# Fitting an antibody to a charged and hydrophobic helical surface

This site poses a mixed chemical problem: its helices display leucines and phenylalanines among glutamates and arginine, and an acidic tail lies nearby. A binder has to cover the hydrophobic groups while leaving the charges with partners or access to water. The target is a sequence from the orchid subfamily Epidendroideae, annotated as angiotensin-converting enzyme 2 and possibly representing a single domain.

Target sequence: MSESPASYIRMVQHLIEKCLLHRMNKEECIDALNKHANIKPVITSTVWGELEKENGEFFEAYERERQNQTTEAKAAEKVIEEPARNED

Starting antibody Fv: VH: QVQLVQSGAEVKKPGASVKVSCKASGYTFTTYYLHWVRQAPGQGLEWMGYIDADDGDTKYAQNFQDRVTMTRDTSISTAYMELSRLRSDDTAVYYCARQRLLGIIRTFDYWGQGTTVTVSS VL: DIVMSQSPSSLSASVGDRVTITCKSSQSILYEPLGLNRLAWYQQKPGKSPKLLIYWASLLRSGVPDRFSGSGSGTDFTLTISSLQPEDFATYYCQQGESPITFGQGTKLEIK

Backbone model:
Amino acid sequence: MSESPASYIRMVQHLIEKCLLHRMNKEECIDALNKHANIKPVITSTVWGELEKENGEFFEAYERERQNQTTEAKAAEKVIEEPARNED
Amino acid sequence: QVQLVQSGAEVKKPGASVKVSCKASGYTFTTYYLHWVRQAPGQGLEWMGYIDADDGDTKYAQNFQDRVTMTRDTSISTAYMELSRLRSDDTAVYYCARQRLLGIIRTFDYWGQGTTVTVSS
Amino acid sequence: DIVMSQSPSSLSASVGDRVTITCKSSQSILYEPLGLNRLAWYQQKPGKSPKLLIYWASLLRSGVPDRFSGSGSGTDFTLTISSLQPEDFATYYCQQGESPITFGQGTKLEIK
């Protein structure tokens, strides 16, 4: 699927977005992508950091909402997939 | 410092085509979607479509579907929008705009300066 | 397509006034997976390109003065300027982020 470094980064960004939809924090996302998508933790951590820099307000609100709810480990196996990378 | 710099103003006759360029700098071009939005004189903003700068995939607004073509050249970090069969009501300022990362956040954080296209006989 | 209706279409106000601009969507723009509304607000000054102020209905973009705030849910949304400044003279647009993307018709704010 990934054919270039840019395509690979886009895939990691998309997978991180799926982790966010499952209410995962950074550490949970790193573990899920390493375990289920074979992505090295340093790559996920770096891409997560870049997303936070661009979307700091969103990530602050997201983390607050996570801490206000009992966070249960979600099945990371649902993170895997590629139907659409941009919603139409 | 992210910049989107567009090509200069165009004057066209009805029936012609126009191709507007949008050169990106200050970020990794292929990691973002670029959108095109136009604004007729005294009017609001109208979304025209987007291109994925990575693979060139496009989505067009339905009322432009048969007249618009969006392309990009990754070697020079430039996106293009071509509108054919121009009519007088295509007179507008045409903007390129970068979609923020996280595809679920469908907003535009940086905009080009705009390109005025005037269609007159 | 989701129609975005803004009101008023124009208004005049004095420096220091509290200003409220309303945007209504023709259907829900709630992004169910996160429980957040896909609504953004832009400011456009004459001869300039739009500038993003607020996204997800209420999140203020970094660098935007905190006199700007957004609220609302479902189909009814509001942009508020708590103490109007001379530089706030502009046209304001709401935008929904569902598919396809559509904008409100704009609200022109004139400073008395």

Residues are numbered sequentially along each chain, and antibody residues are marked heavy or light. All structures and binding effects here are computed estimates that only experiments could confirm. Each trial is compared with the parent, the best design up to that point.

## 1. Heavy T31D, heavy D55N and light R38Y

What happens when heavy T31D, heavy D55N and light R38Y redistribute charge across CDR-H1, CDR-H2 and CDR-L1?

The variant is predicted to bind worse, so the parent stays. Heavy T31 makes a backbone hydrogen bond to target R10, while heavy D55 and light R38 only graze target R85 and E87, respectively. The variant cannot be placed reliably on the target, and no single substitution can be blamed.

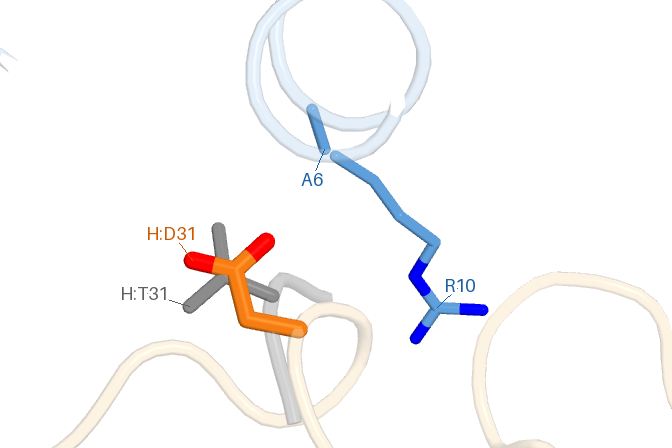
Heavy T31D near target A6 and R10, with the old side chain in gray, the new one in orange and target residues in blue. Each close-up shows one of several predicted models, with close polar atoms joined by dashes; some don't hold up in repeat predictions, and the text doesn't count them.

## 2. Heavy R100G

What does removing a CDR-H3 side chain with heavy R100G do?

It is predicted to be harmless, but brings no gain and is not kept. Arginine hydrogen-bonds to target N55 and the backbone of target E54, whereas glycine hardly reaches the surface. A salt bridge appears between heavy R106 and target D88, which may offset the loss.

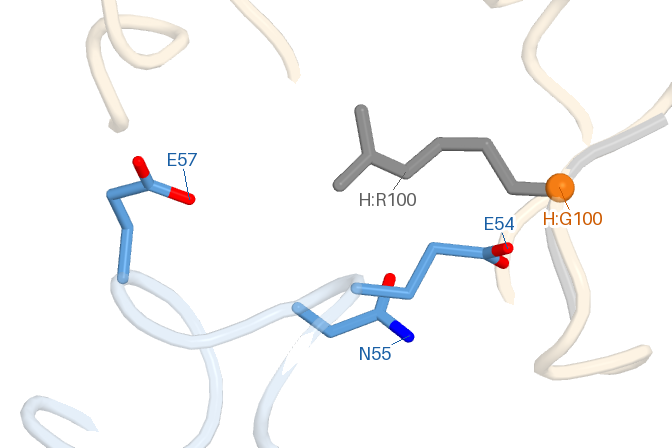
Heavy R100G beside target E54, N55 and E57.

## 3. Heavy Y33K

How does heavy Y33K, which trades a CDR-H1 ring for a positive charge, fare?

Computed binding stays about level, and the parent is retained. Tyrosine rests against target N86, while lysine merely brushes target R10. Heavy T31 loses its bond to R10 as heavy R100 gains a salt bridge to target E57, so the changes may cancel.

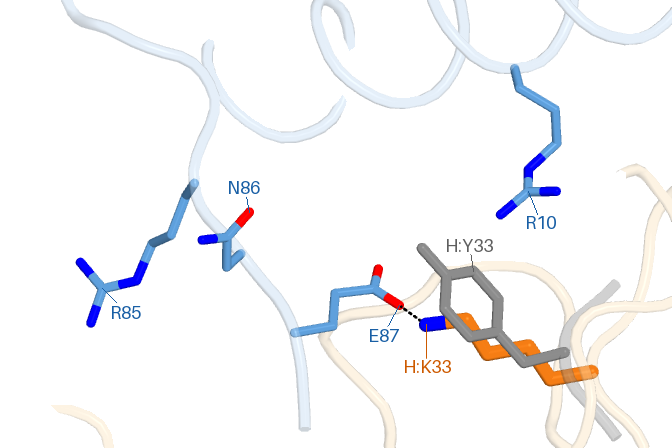
Heavy Y33K with target R10, R85, N86 and E87.

## 4. Heavy R106P

What follows when heavy R106P puts proline into CDR-H3?

The substitution is expected to hurt and is dropped. Arginine has only glancing contact with target N86 and E87, yet the variant has no dependable modelled pose. Proline may distort the loop, or the positive charge may matter near the acidic tail.

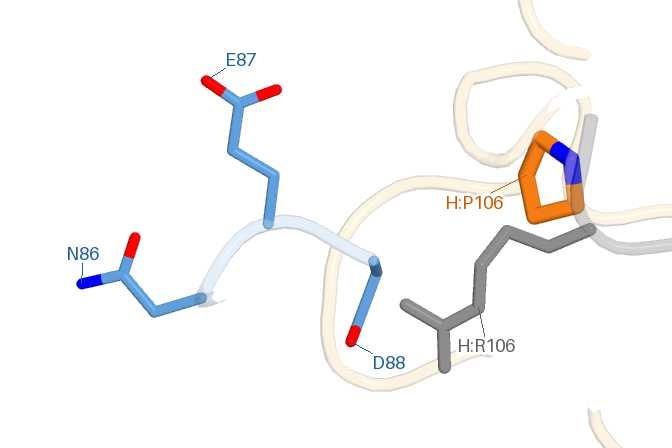
Heavy R106P beside target N86, E87 and D88.

## 5. Heavy Q99T

What is the effect of heavy Q99T, a shorter, branched side chain in CDR-H3?

Computed binding goes down, so glutamine stays. It only skims target N86, and the threonine variant's placement is uncertain. The contacts do not explain this result.

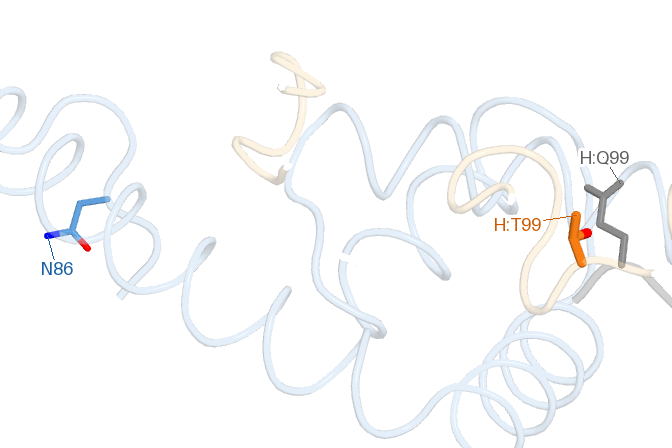
Heavy Q99T near target N86.

## 6. Heavy L102I

How does the interface respond to heavy L102I, an exchange of isomers in CDR-H3?

This design is expected to be a weaker binder and is set aside. Leucine nestles among target E17, L20, L51, F58 and F59, a largely hydrophobic hollow. Isoleucine branches closer to the backbone and may fit it less well, though there is no trustworthy pose to confirm that.

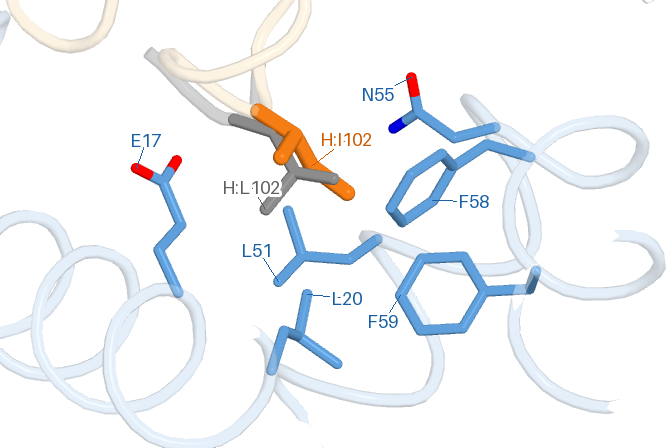
Heavy L102I among target E17, L20, L51, F58 and F59.

## 7. Heavy T31L

What comes of making CDR-H1 more hydrophobic with heavy T31L?

It is expected to help, and this design becomes the parent. Where threonine offered a backbone hydrogen bond to target R10, leucine lies against target I9 and R10, probably burying more nonpolar surface. Salt bridges also form from heavy R100 to target E57 and from heavy R106 to target D88, and these may contribute.

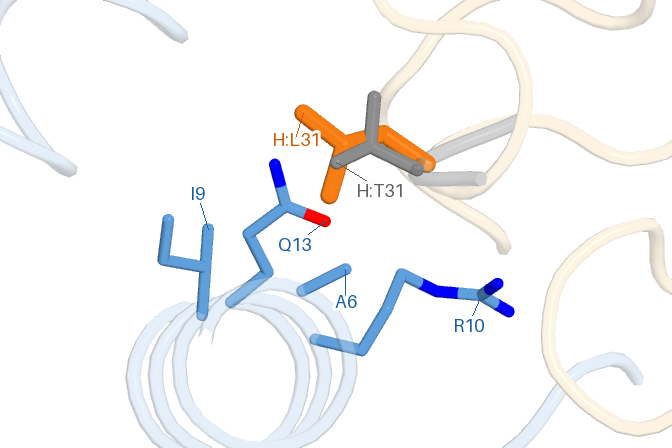
Heavy T31L with target A6, I9, R10 and Q13.

## 8. Heavy Y33Q, R100Y and I104K

What do heavy Y33Q in CDR-H1 and heavy R100Y and I104K in CDR-H3 do together?

They are predicted to be very harmful, and none is kept. In the parent, heavy Y33 contacts target R10 and N86, heavy R100 bonds to target E54, N55 and E57, and heavy I104 leans on target L21. No reliable arrangement emerges for the variant. Lysine beside a leucine is a plausible cost, but this trial does not isolate it.

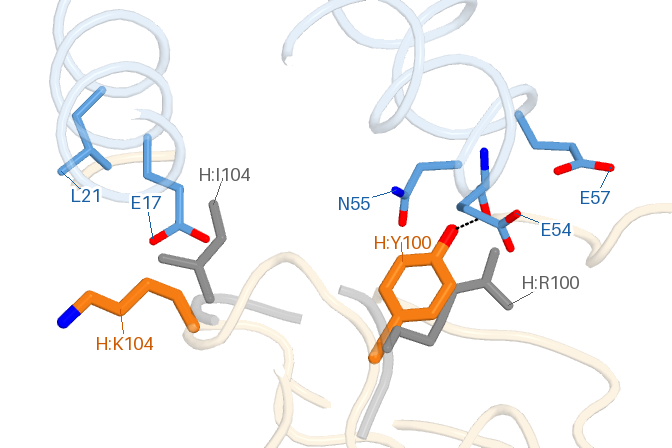
Heavy R100Y and I104K with target E17, L21, E54, N55 and E57.

## 9. Heavy D54L

What happens when heavy D54L replaces a CDR-H2 acid with leucine?

Computed binding goes up sharply, giving a new parent. Aspartate sits against target R10, while leucine covers target A6 and S7 as well. Heavy L31 now reaches A6 too, although heavy Y33 loses a hydrogen bond to R10. The leucines probably form a shared nonpolar patch over this helix, without the cost of stripping water from the aspartate.

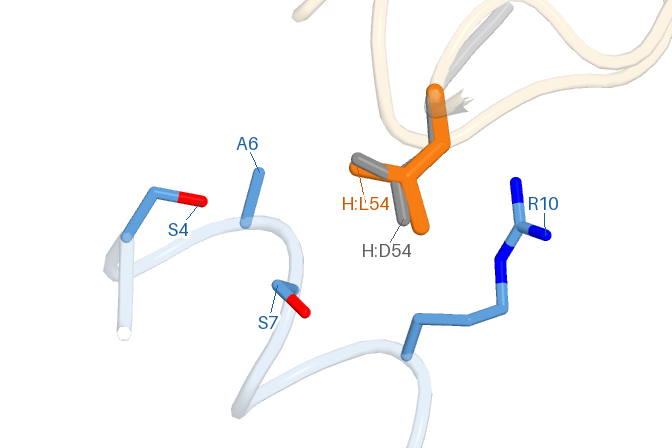
Heavy D54L beside target S4, A6, S7 and R10.

## 10. Light S62T

Does the methyl group added to CDR-L2 by light S62T change anything?

The variant is predicted to bind about as well as the parent and is not adopted. Threonine keeps the backbone hydrogen bond to target E57 and adds a side-chain bond to it. That bond may gain little over those the same groups make with water.

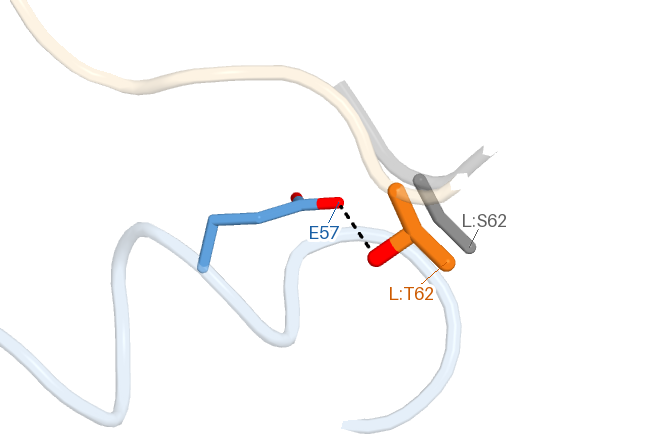
Light S62T next to target E57.

## 11. Heavy D52E

What does lengthening a CDR-H2 acid through heavy D52E do?

It is expected to hurt badly, so aspartate remains. Both acids form a salt bridge with target R10, and glutamate also presses against it. However, heavy L31 loses contact with target A6 and I9, and heavy Y32 no longer rests on target E54. The extra length may preserve the charge pair at the price of displacing CDR-H1.

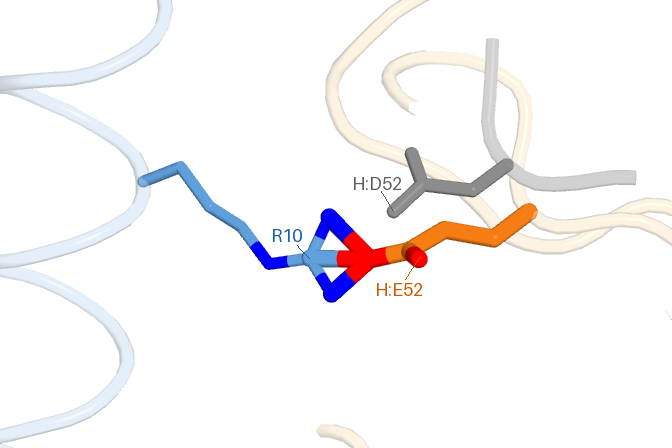
Heavy D52E with target R10.

## 12. Heavy L101Y

How does an aromatic ring fare in CDR-H3 with heavy L101Y?

The design is predicted to bind worse and is discarded. Leucine contacts target L51 and E54, and its backbone hydrogen-bonds to E54. Tyrosine retains L51 and reaches target Q13 but gives up E54. Packing also disappears between heavy Y32 and E54 and between heavy L31 and target A6, suggesting that the ring is too bulky here.

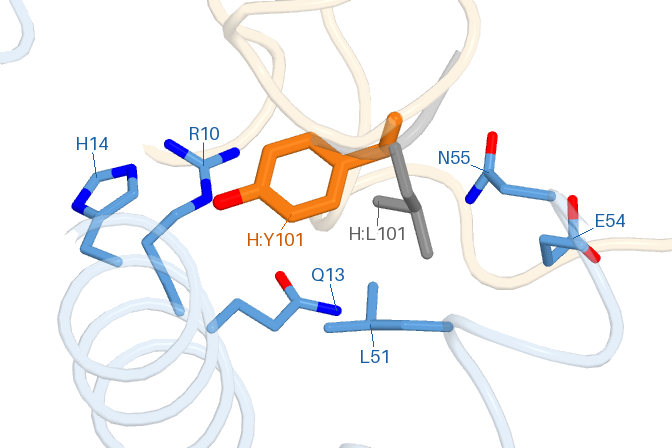
Heavy L101Y among target Q13, H14, L51, E54 and N55.

## 13. Heavy D52Q

What if heavy D52Q puts a neutral amide in place of the CDR-H2 acid?

Computed binding goes down steeply, and the parent stands. Glutamine touches target R10 without a salt bridge, and heavy L31 loses target A6, though heavy L101 gains contact with target Q13. Taken with heavy D52E, this suggests that short reach matters here, probably along with charge.

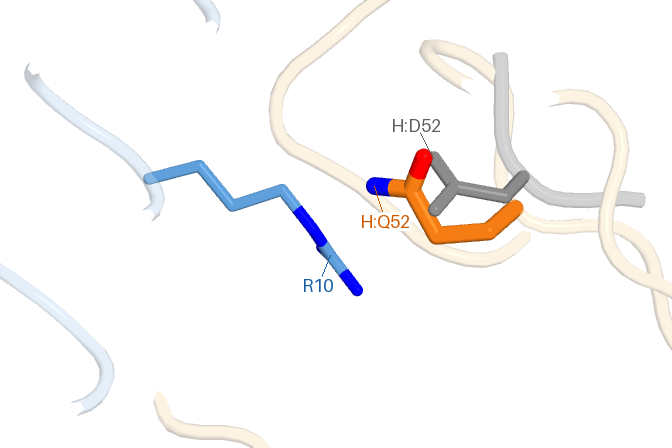
Heavy D52Q with target R10.

## 14. Light L36K

What results from giving CDR-L1 a positive charge through light L36K?

This variant is expected to be a stronger binder and takes over as parent. Leucine touched target F58, whereas lysine forms a salt bridge with target E65, a likely source of the gain. New bonds from heavy Y50 to target D88 and heavy D57 to target R85 may add to it, despite some lost CDR-H3 packing.

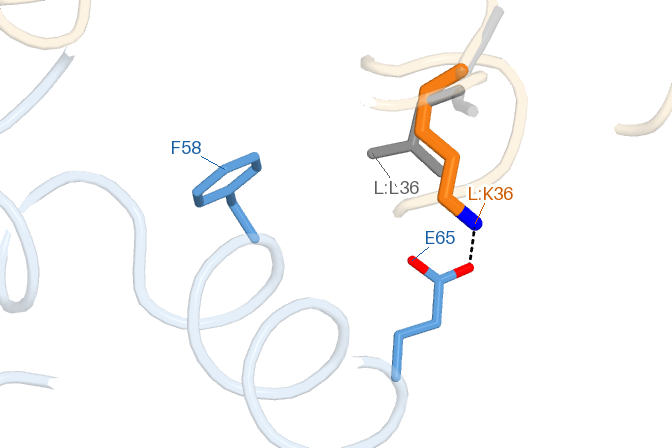
Light L36K with target F58 and E65.

## 15. Heavy I105T

How does heavy I105T, a smaller and more polar residue in CDR-H3, compare?

It is predicted to be harmful and is left behind. Isoleucine lies against target F58, while threonine makes no lasting contact, probably leaving the ring less covered. Heavy Y50 and D57 also lose their links to target D88 and R85.

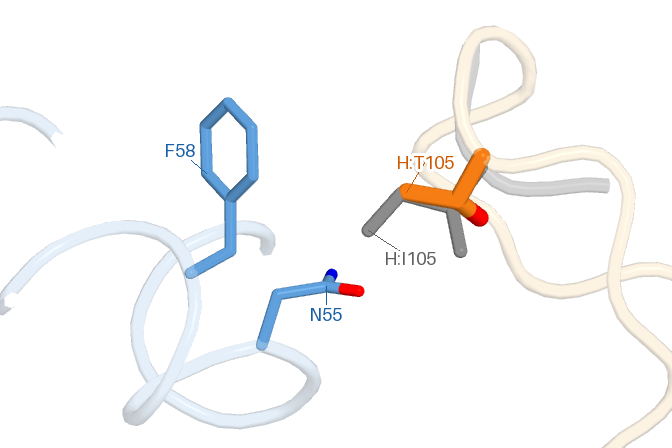
Heavy I105T near target N55 and F58.

## 16. Heavy L102I, light Y55F and light S99D

What happens when heavy L102I joins light Y55F in the framework and light S99D in CDR-L3?

The combination is predicted to bind far worse, so the parent is unchanged. Heavy I102 remains in the hollow but loses target L51 and picks up F59. Light F55 lacks the hydroxyl for hydrogen bonds to target E57 and the F58 backbone. Light D99 loses serine's bond to target D88 and may repel that acid. Only heavy L102I has been tried alone, on an earlier parent, so each substitution's share is unknown.

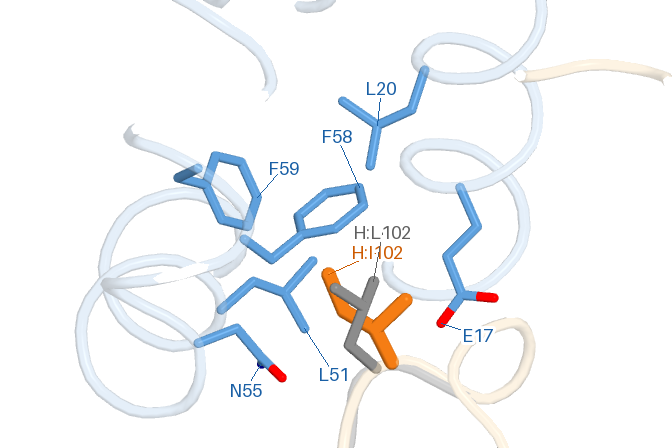
Heavy L102I with target E17, L51, N55, F58 and F59.

## 17. Heavy R100P, heavy I104F and light S62H

What do heavy R100P and I104F in CDR-H3 do alongside light S62H in CDR-L2?

Together they are predicted to be helpful, and all are kept. Heavy I104 touched only target F58, whereas phenylalanine spans target E17, L20, L21 and F58. Heavy P100 gives up a hydrogen bond to target N55, which light Y55 now engages, and light H62 preserves the backbone bond to target E57. The ring's broader coverage is a plausible explanation, but the credit belongs to the set.

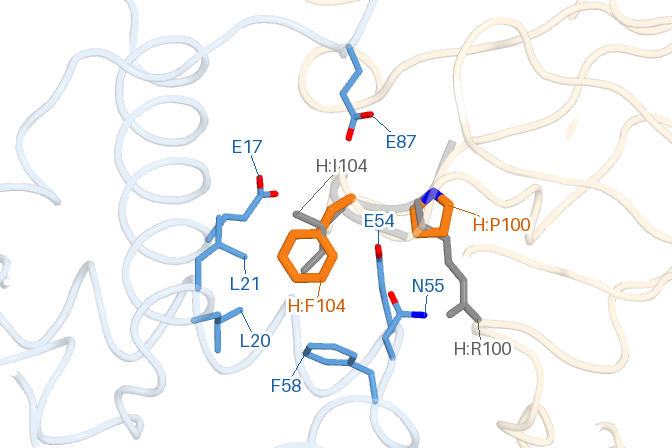
Heavy I104F and R100P with target E17, L20, L21, E54, N55 and F58.

## The best design

The design from trial 17 is the best overall and is predicted to bind far better than the start. It carries heavy T31L, D54L, R100P and I104F, with light L36K and S62H.

Final sequence: VH: QVQLVQSGAEVKKPGASVKVSCKASGYTFTLYYLHWVRQAPGQGLEWMGYIDALDGDTKYAQNFQDRVTMTRDTSISTAYMELSRLRSDDTAVYYCARQPLLGFIRTFDYWGQGTTVTVSS VL: DIVMSQSPSSLSASVGDRVTITCKSSQSILYEPLGKNRLAWYQQKPGKSPKLLIYWASLLRHGVPDRFSGSGSGTDFTLTISSLQPEDFATYYCQQGESPITFGQGTKLEIK

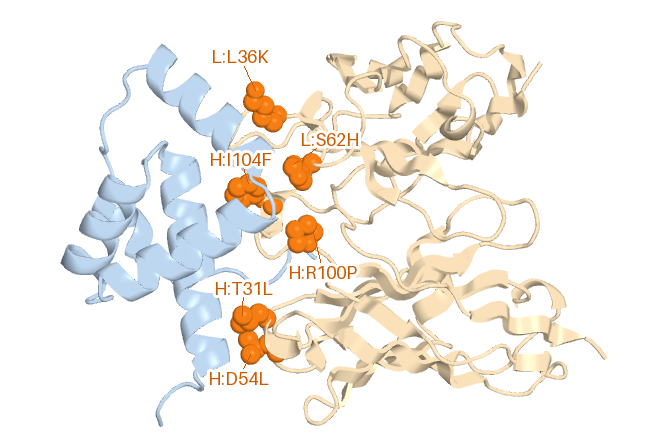
The whole final complex, with the target in pale blue, the binder in pale orange and side chains that differ from the start as orange spheres.

## What does this target want from a binder?

The predictions favor a hydrophobic CDR-H3 over target L20, L21, L51, F58 and F59. Shape matters there: leucine is preferred to tyrosine at heavy 101 and to isoleucine at heavy 102, and isoleucine to threonine at heavy 105. Phenylalanine at heavy 104 extends the coverage, though it was tested only in combination. Leucines at heavy 31 and 54 are favored over the helix running from target A6 to R10.

Around these patches, the models favor well-placed polar partners, especially aspartate at heavy 52 for target R10 and lysine at light 36 for target E65. The best design also retains heavy R98 against target E54 and the hydrogen bonds of light Y55 around target E57. Additional polar contact is no guarantee of a gain, as light S62T shows.

The predictions argue against glutamate or glutamine at heavy 52, threonine at heavy 99 and proline at heavy 106. Heavy 33, heavy 100 and light 62 each tolerate a single substitution and appear to leave more room for variation.